A leucine on one helix of the target, a terminase from the Terrabacteria group, lies against three side chains of the starting nanobody. Around it stretches a mostly helical surface of small nonpolar residues mixed with polar and charged ones.

Target sequence: MTPTPPTHLPDDVATIWQEVIDTYGDDSIAGPALDAYCSQVAVERAATRAIQSDGLIVEGPKGEPIPHPALELQRRAQDEIRKWGNQFQPRRRR

Starting binder: EVQLVESGGGVVQPGGSLRLSCVASRISRSLPLMAWYRQTPGNQRDWLATIDLYGITAYADSVKGRFTVSRDNAKNTVYLQMNSLRPEDTALYYCRDSDKGYWGQGTLVTVSS

Predicted complex (target, then binder):
Amino acid sequence: MTPTPPTHLPDDVATIWQEVIDTYGDDSIAGPALDAYCSQVAVERAATRAIQSDGLIVEGPKGEPIPHPALELQRRAQDEIRKWGNQFQPRRRR
Amino acid sequence: EVQLVESGGGVVQPGGSLRLSCVASRISRSLPLMAWYRQTPGNQRDWLATIDLYGITAYADSVKGRFTVSRDNAKNTVYLQMNSLRPEDTALYYCRDSDKGYWGQGTLVTVSS
């Protein structure tokens, strides 16, 4: 009865997929667009965890302080999540 | 538990090229954030490149323009194409799952004339 994630999604993306459905309902967004959105969330969460574990500033090859390499990827993923999230609409119910 | 296995290392002359592979096994989750590092004896591992699930990349200045990271998600494989190799690129090269902090065993690259 409750929708289940597409079987092709990796487990972490499938978990996020279920979170989205639980939050917005099964008529909000679907198919490849939902899969792509959930994959962006997976990327954002991974970058966040890496930065939390390693610190925002890490040591570069010559001992110099550099921003964590995942920061650029985190920012991009956050932008994509916002962009896609703003486009959520109920499926054909209007 | 993921297992990362690097391969493709070897001996090459300066100016040469090598392609490294990192195969992930025992994995049911995506690999949203993968990276390459290298290490010389007595030093910490130095970050080289990071690639996300969509193929968006970031590179250390020391390798930008010479090294290219790519991935094949169907094969759970990440690649490092190394061109214009220099003696200072001699190192043990590691693949990392940056999300979970797992490392591969490393593959040795030696650049010598």

Every structure and binding change here comes from computation rather than laboratory measurement. Numbering runs sequentially along each chain, without an antibody scheme.

## Position 52

Problem: Does Asp52 to Asn leave the binder's affinity intact?

Solution: No, predicted affinity drops sharply, and the starting design remains the current lead. In CDR2, Asp52 rests against target Val43 and Leu73, whereas the variant cannot be placed reliably. Asn is similar in size, so the carboxylate may matter, though these nonpolar contacts do not explain why.

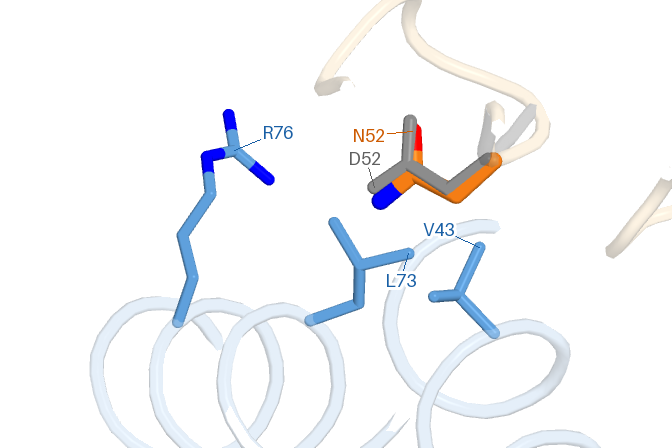
Asp52 (gray) to Asn (orange), overlaid on the earlier pose, with target Val43, Leu73 and Arg76 (blue). Each close-up shows one of several predicted models, with close polar atoms joined by dashes; some don't hold up in repeat predictions, and the text doesn't count them.

## Position 96

Problem: What does Arg96 to Tyr do to affinity?

Solution: It greatly lowers predicted affinity and is discarded. Arg96 in CDR3 forms a salt bridge with target Asp54. A neutral ring cannot replace that pairing, which may be why the variant has no convincing binding mode.

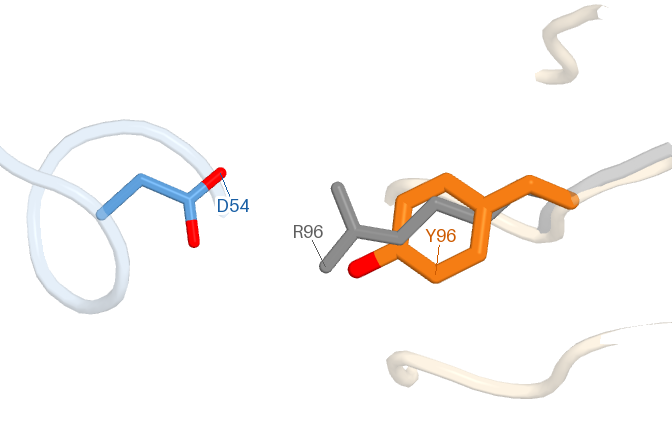
Arg96 to Tyr, beside target Asp54.

## Position 56

Problem: Is Ile56 to Asn an upgrade?

Solution: Yes, a predicted upgrade, and it becomes the current lead. Ile56 in CDR2 leans on target Arg76. Asn keeps that contact and adds a hydrogen bond, suggesting that an amide better suits this charged neighbor.

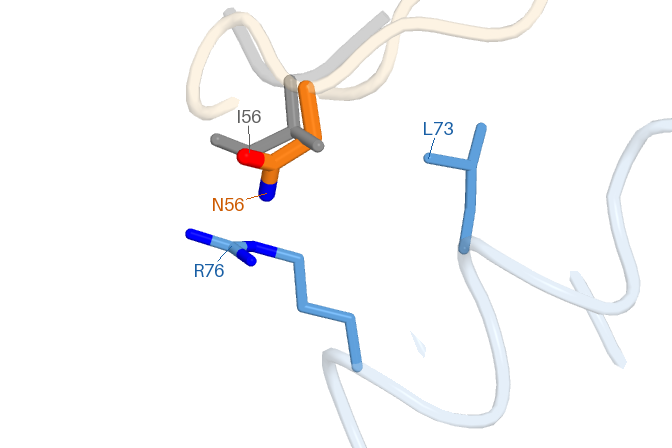
Ile56 to Asn, with target Leu73 and Arg76.

## Position 101

Problem: What happens when the binder carries Gly101 to Gln?

Solution: Binding is predicted to stay level, so the current lead stands. Gln reaches from CDR3 to target Ser53, where Gly has no steady contact. Meanwhile, framework Gln44 loses its hydrogen bond to target Glu59, perhaps offsetting the gain.

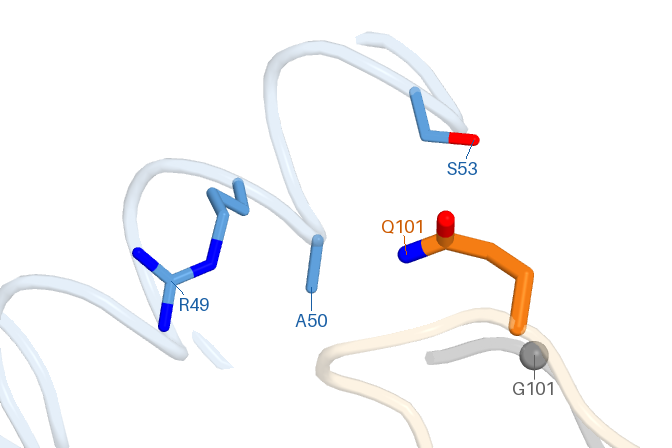
Gly101 to Gln, with target Arg49, Ala50 and Ser53.

## Positions 52, 54 and 98

Problem: What is the consequence of combining Asp52 to Ser, Tyr54 to Phe and Ser98 to Gly?

Solution: Greatly reduced predicted binding, with no dependable placement, so none is kept. Phe lacks the hydroxyl available to Tyr54 for hydrogen bonding to the target backbone at Ala36 and Gln40. Ser98 only grazes target Ala50. Losing Asp52 could suffice, but the effects cannot be separated.

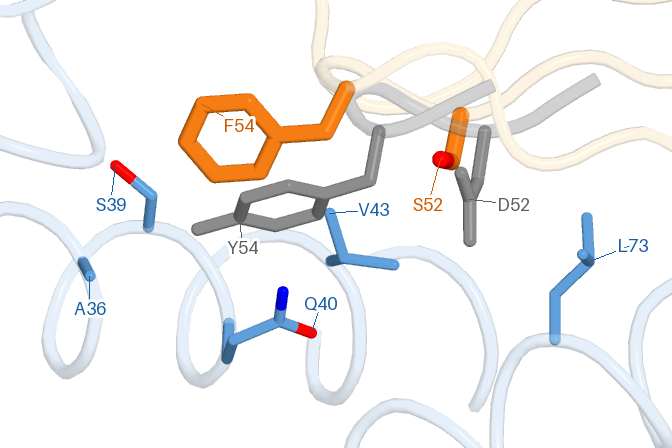
Tyr54 to Phe and Asp52 to Ser, with target Ala36, Ser39, Gln40, Val43 and Leu73.

## Positions 58, 98 and 101

Problem: What happens if we go with Ala58 to Val, Ser98 to Asn and Gly101 to Gln?

Solution: Predicted binding improves, and all three enter the current lead. In CDR2, Ala58 merely brushes target Pro69, while the larger Val meets target Glu72 and Leu73. Asn98 still only grazes target Ala50, and Gln101 contacts target Ser53. Added packing may help, but no single substitution earns the credit.

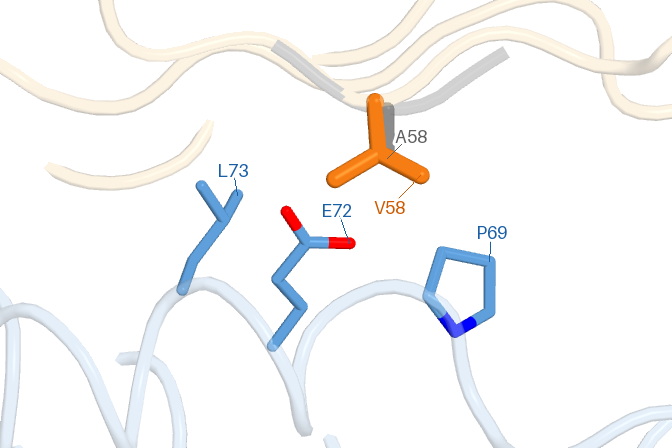
Ala58 to Val, with target Pro69, Glu72 and Leu73.

## Positions 53 and 54

Problem: Do Leu53 to Tyr and Tyr54 to Val leave affinity unchanged?

Solution: No, predicted affinity actually increases, and both CDR2 substitutions carry forward. Tyr53 keeps target Ser39 and trades Val43 for Pro10. Val54 gives up the hydrogen bonds to the target backbone but still covers target Ser39, Gln40 and Val43. In CDR1, Ser28 gains packing against target Asp11, while binder Arg29 and Pro32 shed contacts. The ring may fit better at position 53, though neither change is tested alone.

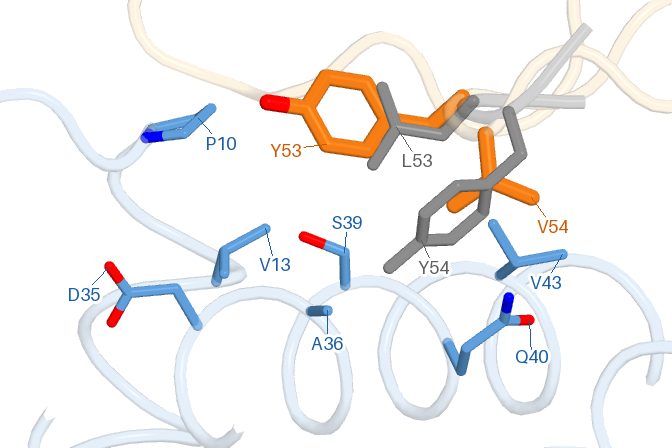
Leu53 to Tyr and Tyr54 to Val, with target Pro10, Ala36, Ser39, Gln40 and Val43.

## Positions 29 and 32

Problem: What do Arg29 to Lys and Pro32 to Leu do to affinity?

Solution: They leave predicted affinity about unchanged, and neither is kept. Position 29 hardly reaches the target either way. Leu32 adds target Asp12 and Ala42 to proline's contact with Ala46, and binder Arg96 regains a salt bridge absent from the current lead. However, binder Ser28 and Ser30 lose backbone hydrogen bonds to target Asp11 and Asp12, so gains and losses may cancel.

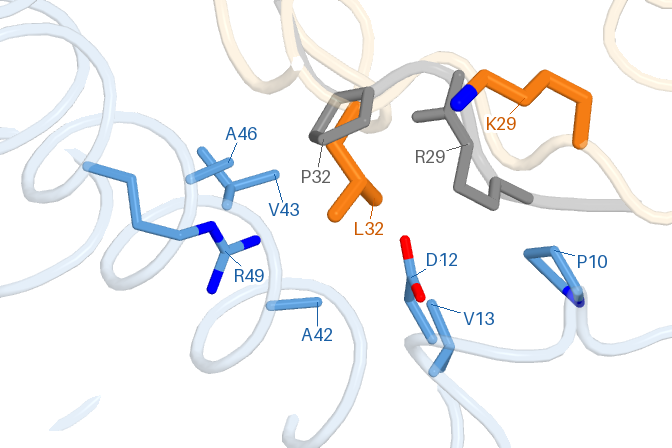
Arg29 to Lys and Pro32 to Leu, with target Pro10, Asp12, Ala42 and Ala46.

## Positions 30 and 53

Problem: Is Ser30 to Thr with Tyr53 to Val an upgrade?

Solution: No, a large predicted downgrade, so the current lead stays. Ser30 touches target Pro10 and hydrogen bonds to Asp12, whereas Thr only skims target His8. The shorter Val53 loses the ring's packing against target Pro10 and Ser39. CDR1 appears to slip, with Ser28 losing its backbone bond to target Asp11 and binder Arg29 now meeting target Thr7 and Leu9. Either substitution could be responsible.

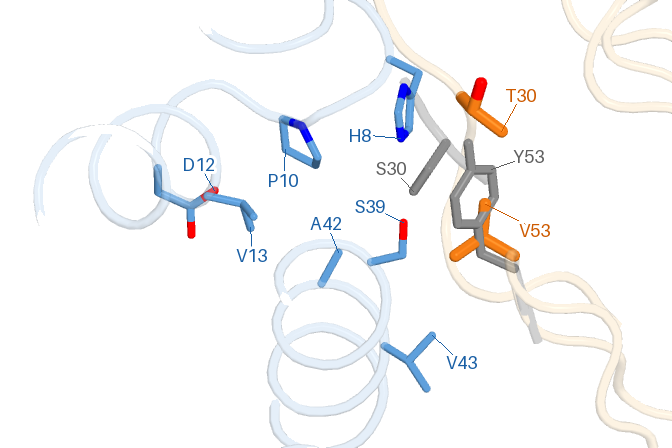
Ser30 to Thr and Tyr53 to Val, with target His8, Pro10, Asp12, Ser39 and Val43.

## Position 28

Problem: What happens when the binder carries Ser28 to Thr?

Solution: Binding is expected to stay level, and Ser remains. Thr preserves the hydrogen bonds to target Asp11, including the one between backbones, so its extra methyl seems tolerated.

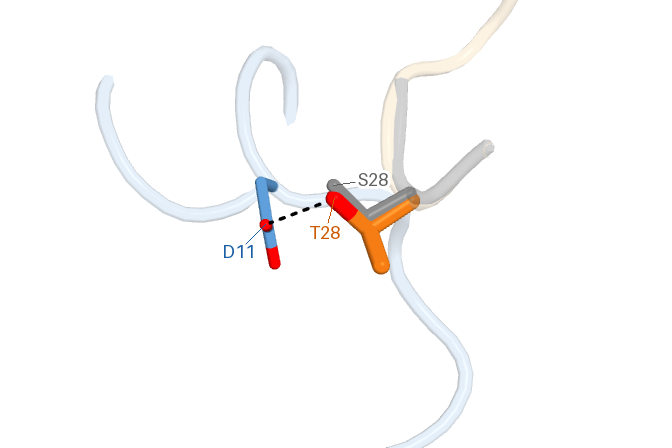
Ser28 to Thr, beside target Asp11.

## Position 58

Problem: What is the binding consequence of Val58 to Ile?

Solution: Essentially unaltered predicted binding, so Val stays. Ile retains target Glu72 and Leu73 and also reaches Pro69, but more nonpolar surface here apparently adds little.

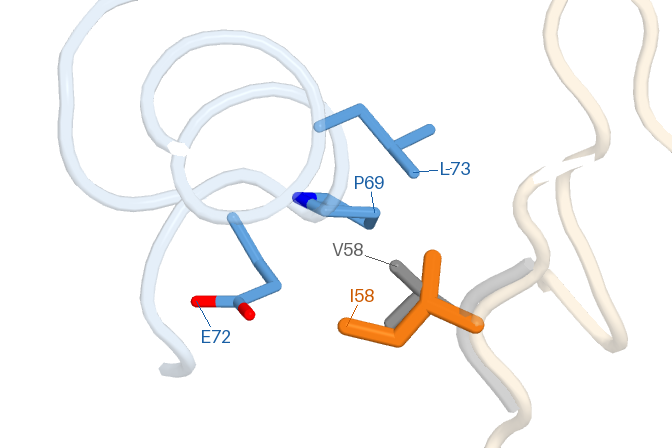
Val58 to Ile, with target Pro69, Glu72 and Leu73.

## Positions 28 and 58

Problem: What if we go with Ser28 to Thr and Val58 to Ala?

Solution: Predicted binding is roughly unchanged, and the current lead stands. Thr28 again bonds to target Asp11, while Ala58 scarcely reaches target Pro69, Glu72 and Leu73. This cautions against crediting Val58 alone for the earlier gain.

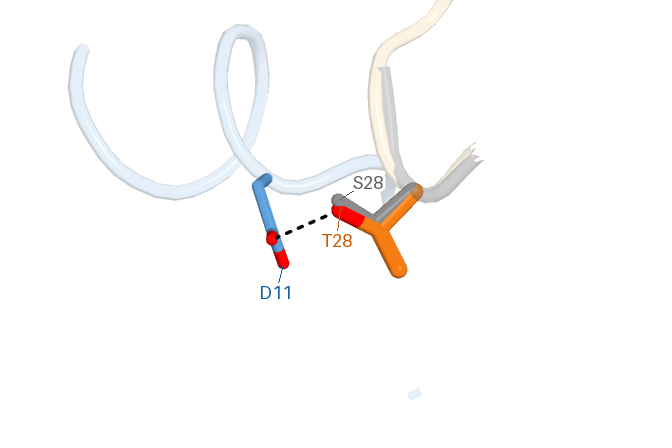
Ser28 to Thr, with target Asp11.

## Position 54

Problem: Does Val54 to Asn leave affinity intact?

Solution: Yes, predicted affinity is intact, though Val is retained. Asn trades packing against target Gln40 and Val43 for hydrogen bonds to Ser39 and Gln40. These may only repay the cost of stripping water from the amide.

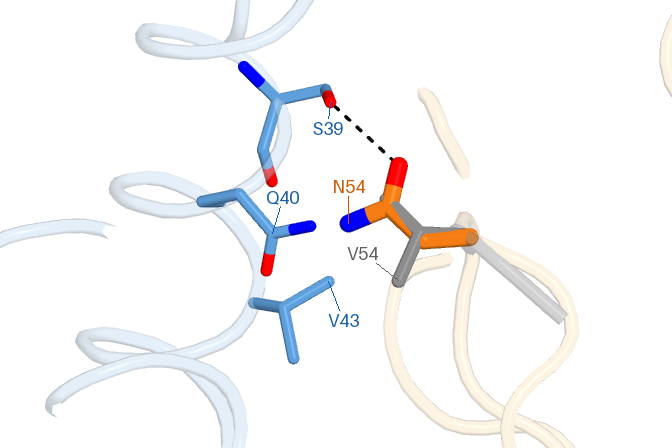
Val54 to Asn, with target Ser39, Gln40 and Val43.

## Positions 33, 54 and 56

Problem: What do Leu33 to Tyr, Val54 to Ile and Asn56 to Ser do to affinity?

Solution: They lower predicted affinity steeply and are dropped. With no trustworthy pose, the cause is uncertain. Tyr may crowd target Ala46, where Leu33 of CDR1 sits, and Ser56 may fall short of target Arg76. Ile54 also adds bulk.

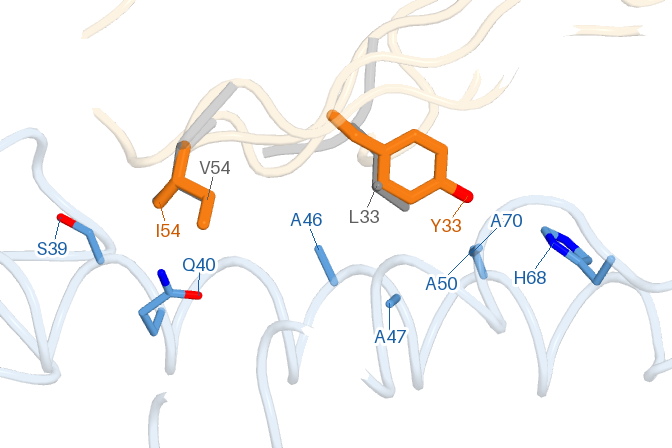
Leu33 to Tyr and Val54 to Ile, overlaid on the earlier pose, with target Ser39, Gln40, Ala46 and Ala47.

## Positions 30, 54 and 57

Problem: Are Ser30 to Trp, Val54 to Ile and Thr57 to Ser together an upgrade?

Solution: No, a large predicted downgrade, and none is kept. Trp30 spreads over target Pro10, Asp12, Val13 and Ala42 and still hydrogen bonds to Asp12, but the backbone bond there disappears, as does binder Ser28's hold on target Asp11. Ile54 and Ser57 contact the same residues as before, so a disturbed CDR1 is a plausible but unproven cause.

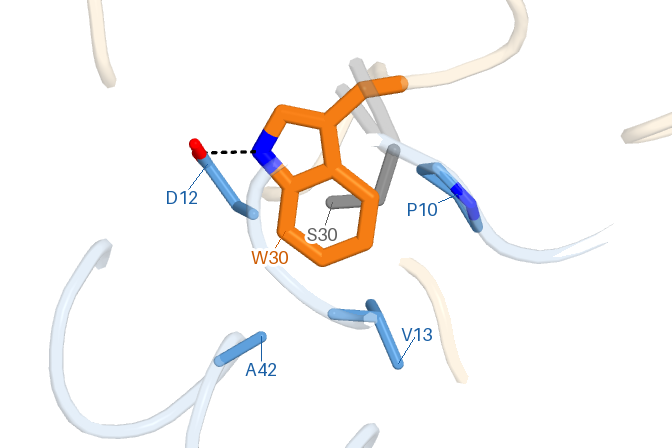
Ser30 to Trp, with target Pro10, Asp12, Val13 and Ala42.

## Positions 52, 54 and 99

Problem: What happens when the binder carries Asp52 to Met, Val54 to Asn and Asp99 to Glu?

Solution: Predicted binding deteriorates greatly, with no reliable placement, and the current lead stands. Asn54 is tolerated alone, so suspicion falls on removing Asp52 or lengthening Asp99, which touches target Ala46 and forms a salt bridge with Arg49.

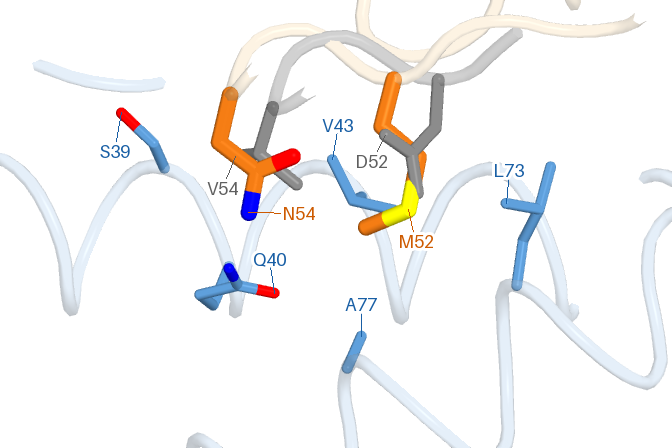
Asp52 to Met and Val54 to Asn, with target Ser39, Gln40, Val43 and Leu73.

## What the target wants

The best design carries Tyr53, Val54, Asn56, Val58, Asn98 and Gln101. Its interface is confidently modelled, and its predicted binding is far better than at the start.

Final binder: EVQLVESGGGVVQPGGSLRLSCVASRISRSLPLMAWYRQTPGNQRDWLATIDYVGNTVYADSVKGRFTVSRDNAKNTVYLQMNSLRPEDTALYYCRDNDKQYWGQGTLVTVSS

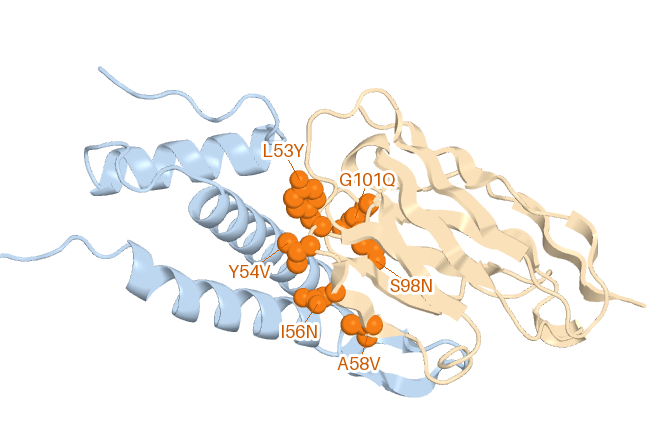
The final complex, with the target pale blue, the binder pale orange and substituted side chains as orange spheres.

In CDR1, the predictions favor Ser or Thr at 28 and Ser at 30, hydrogen bonded to target Asp11 and Asp12. In CDR2, they favor Asp52 beside target Val43 and Leu73, an amide at 56 facing target Arg76, and aromatic Tyr53 paired with Val or Asn at 54. Binder position 58 accepts Ala, Val or Ile.

They also favor keeping binder Arg96, although its salt bridge comes and goes, and, less certainly, Leu33 against target Ala46 and Asp99 opposite target Arg49. They argue against replacing Asp52, and against adding bulk at the expense of CDR1's backbone hydrogen bonds.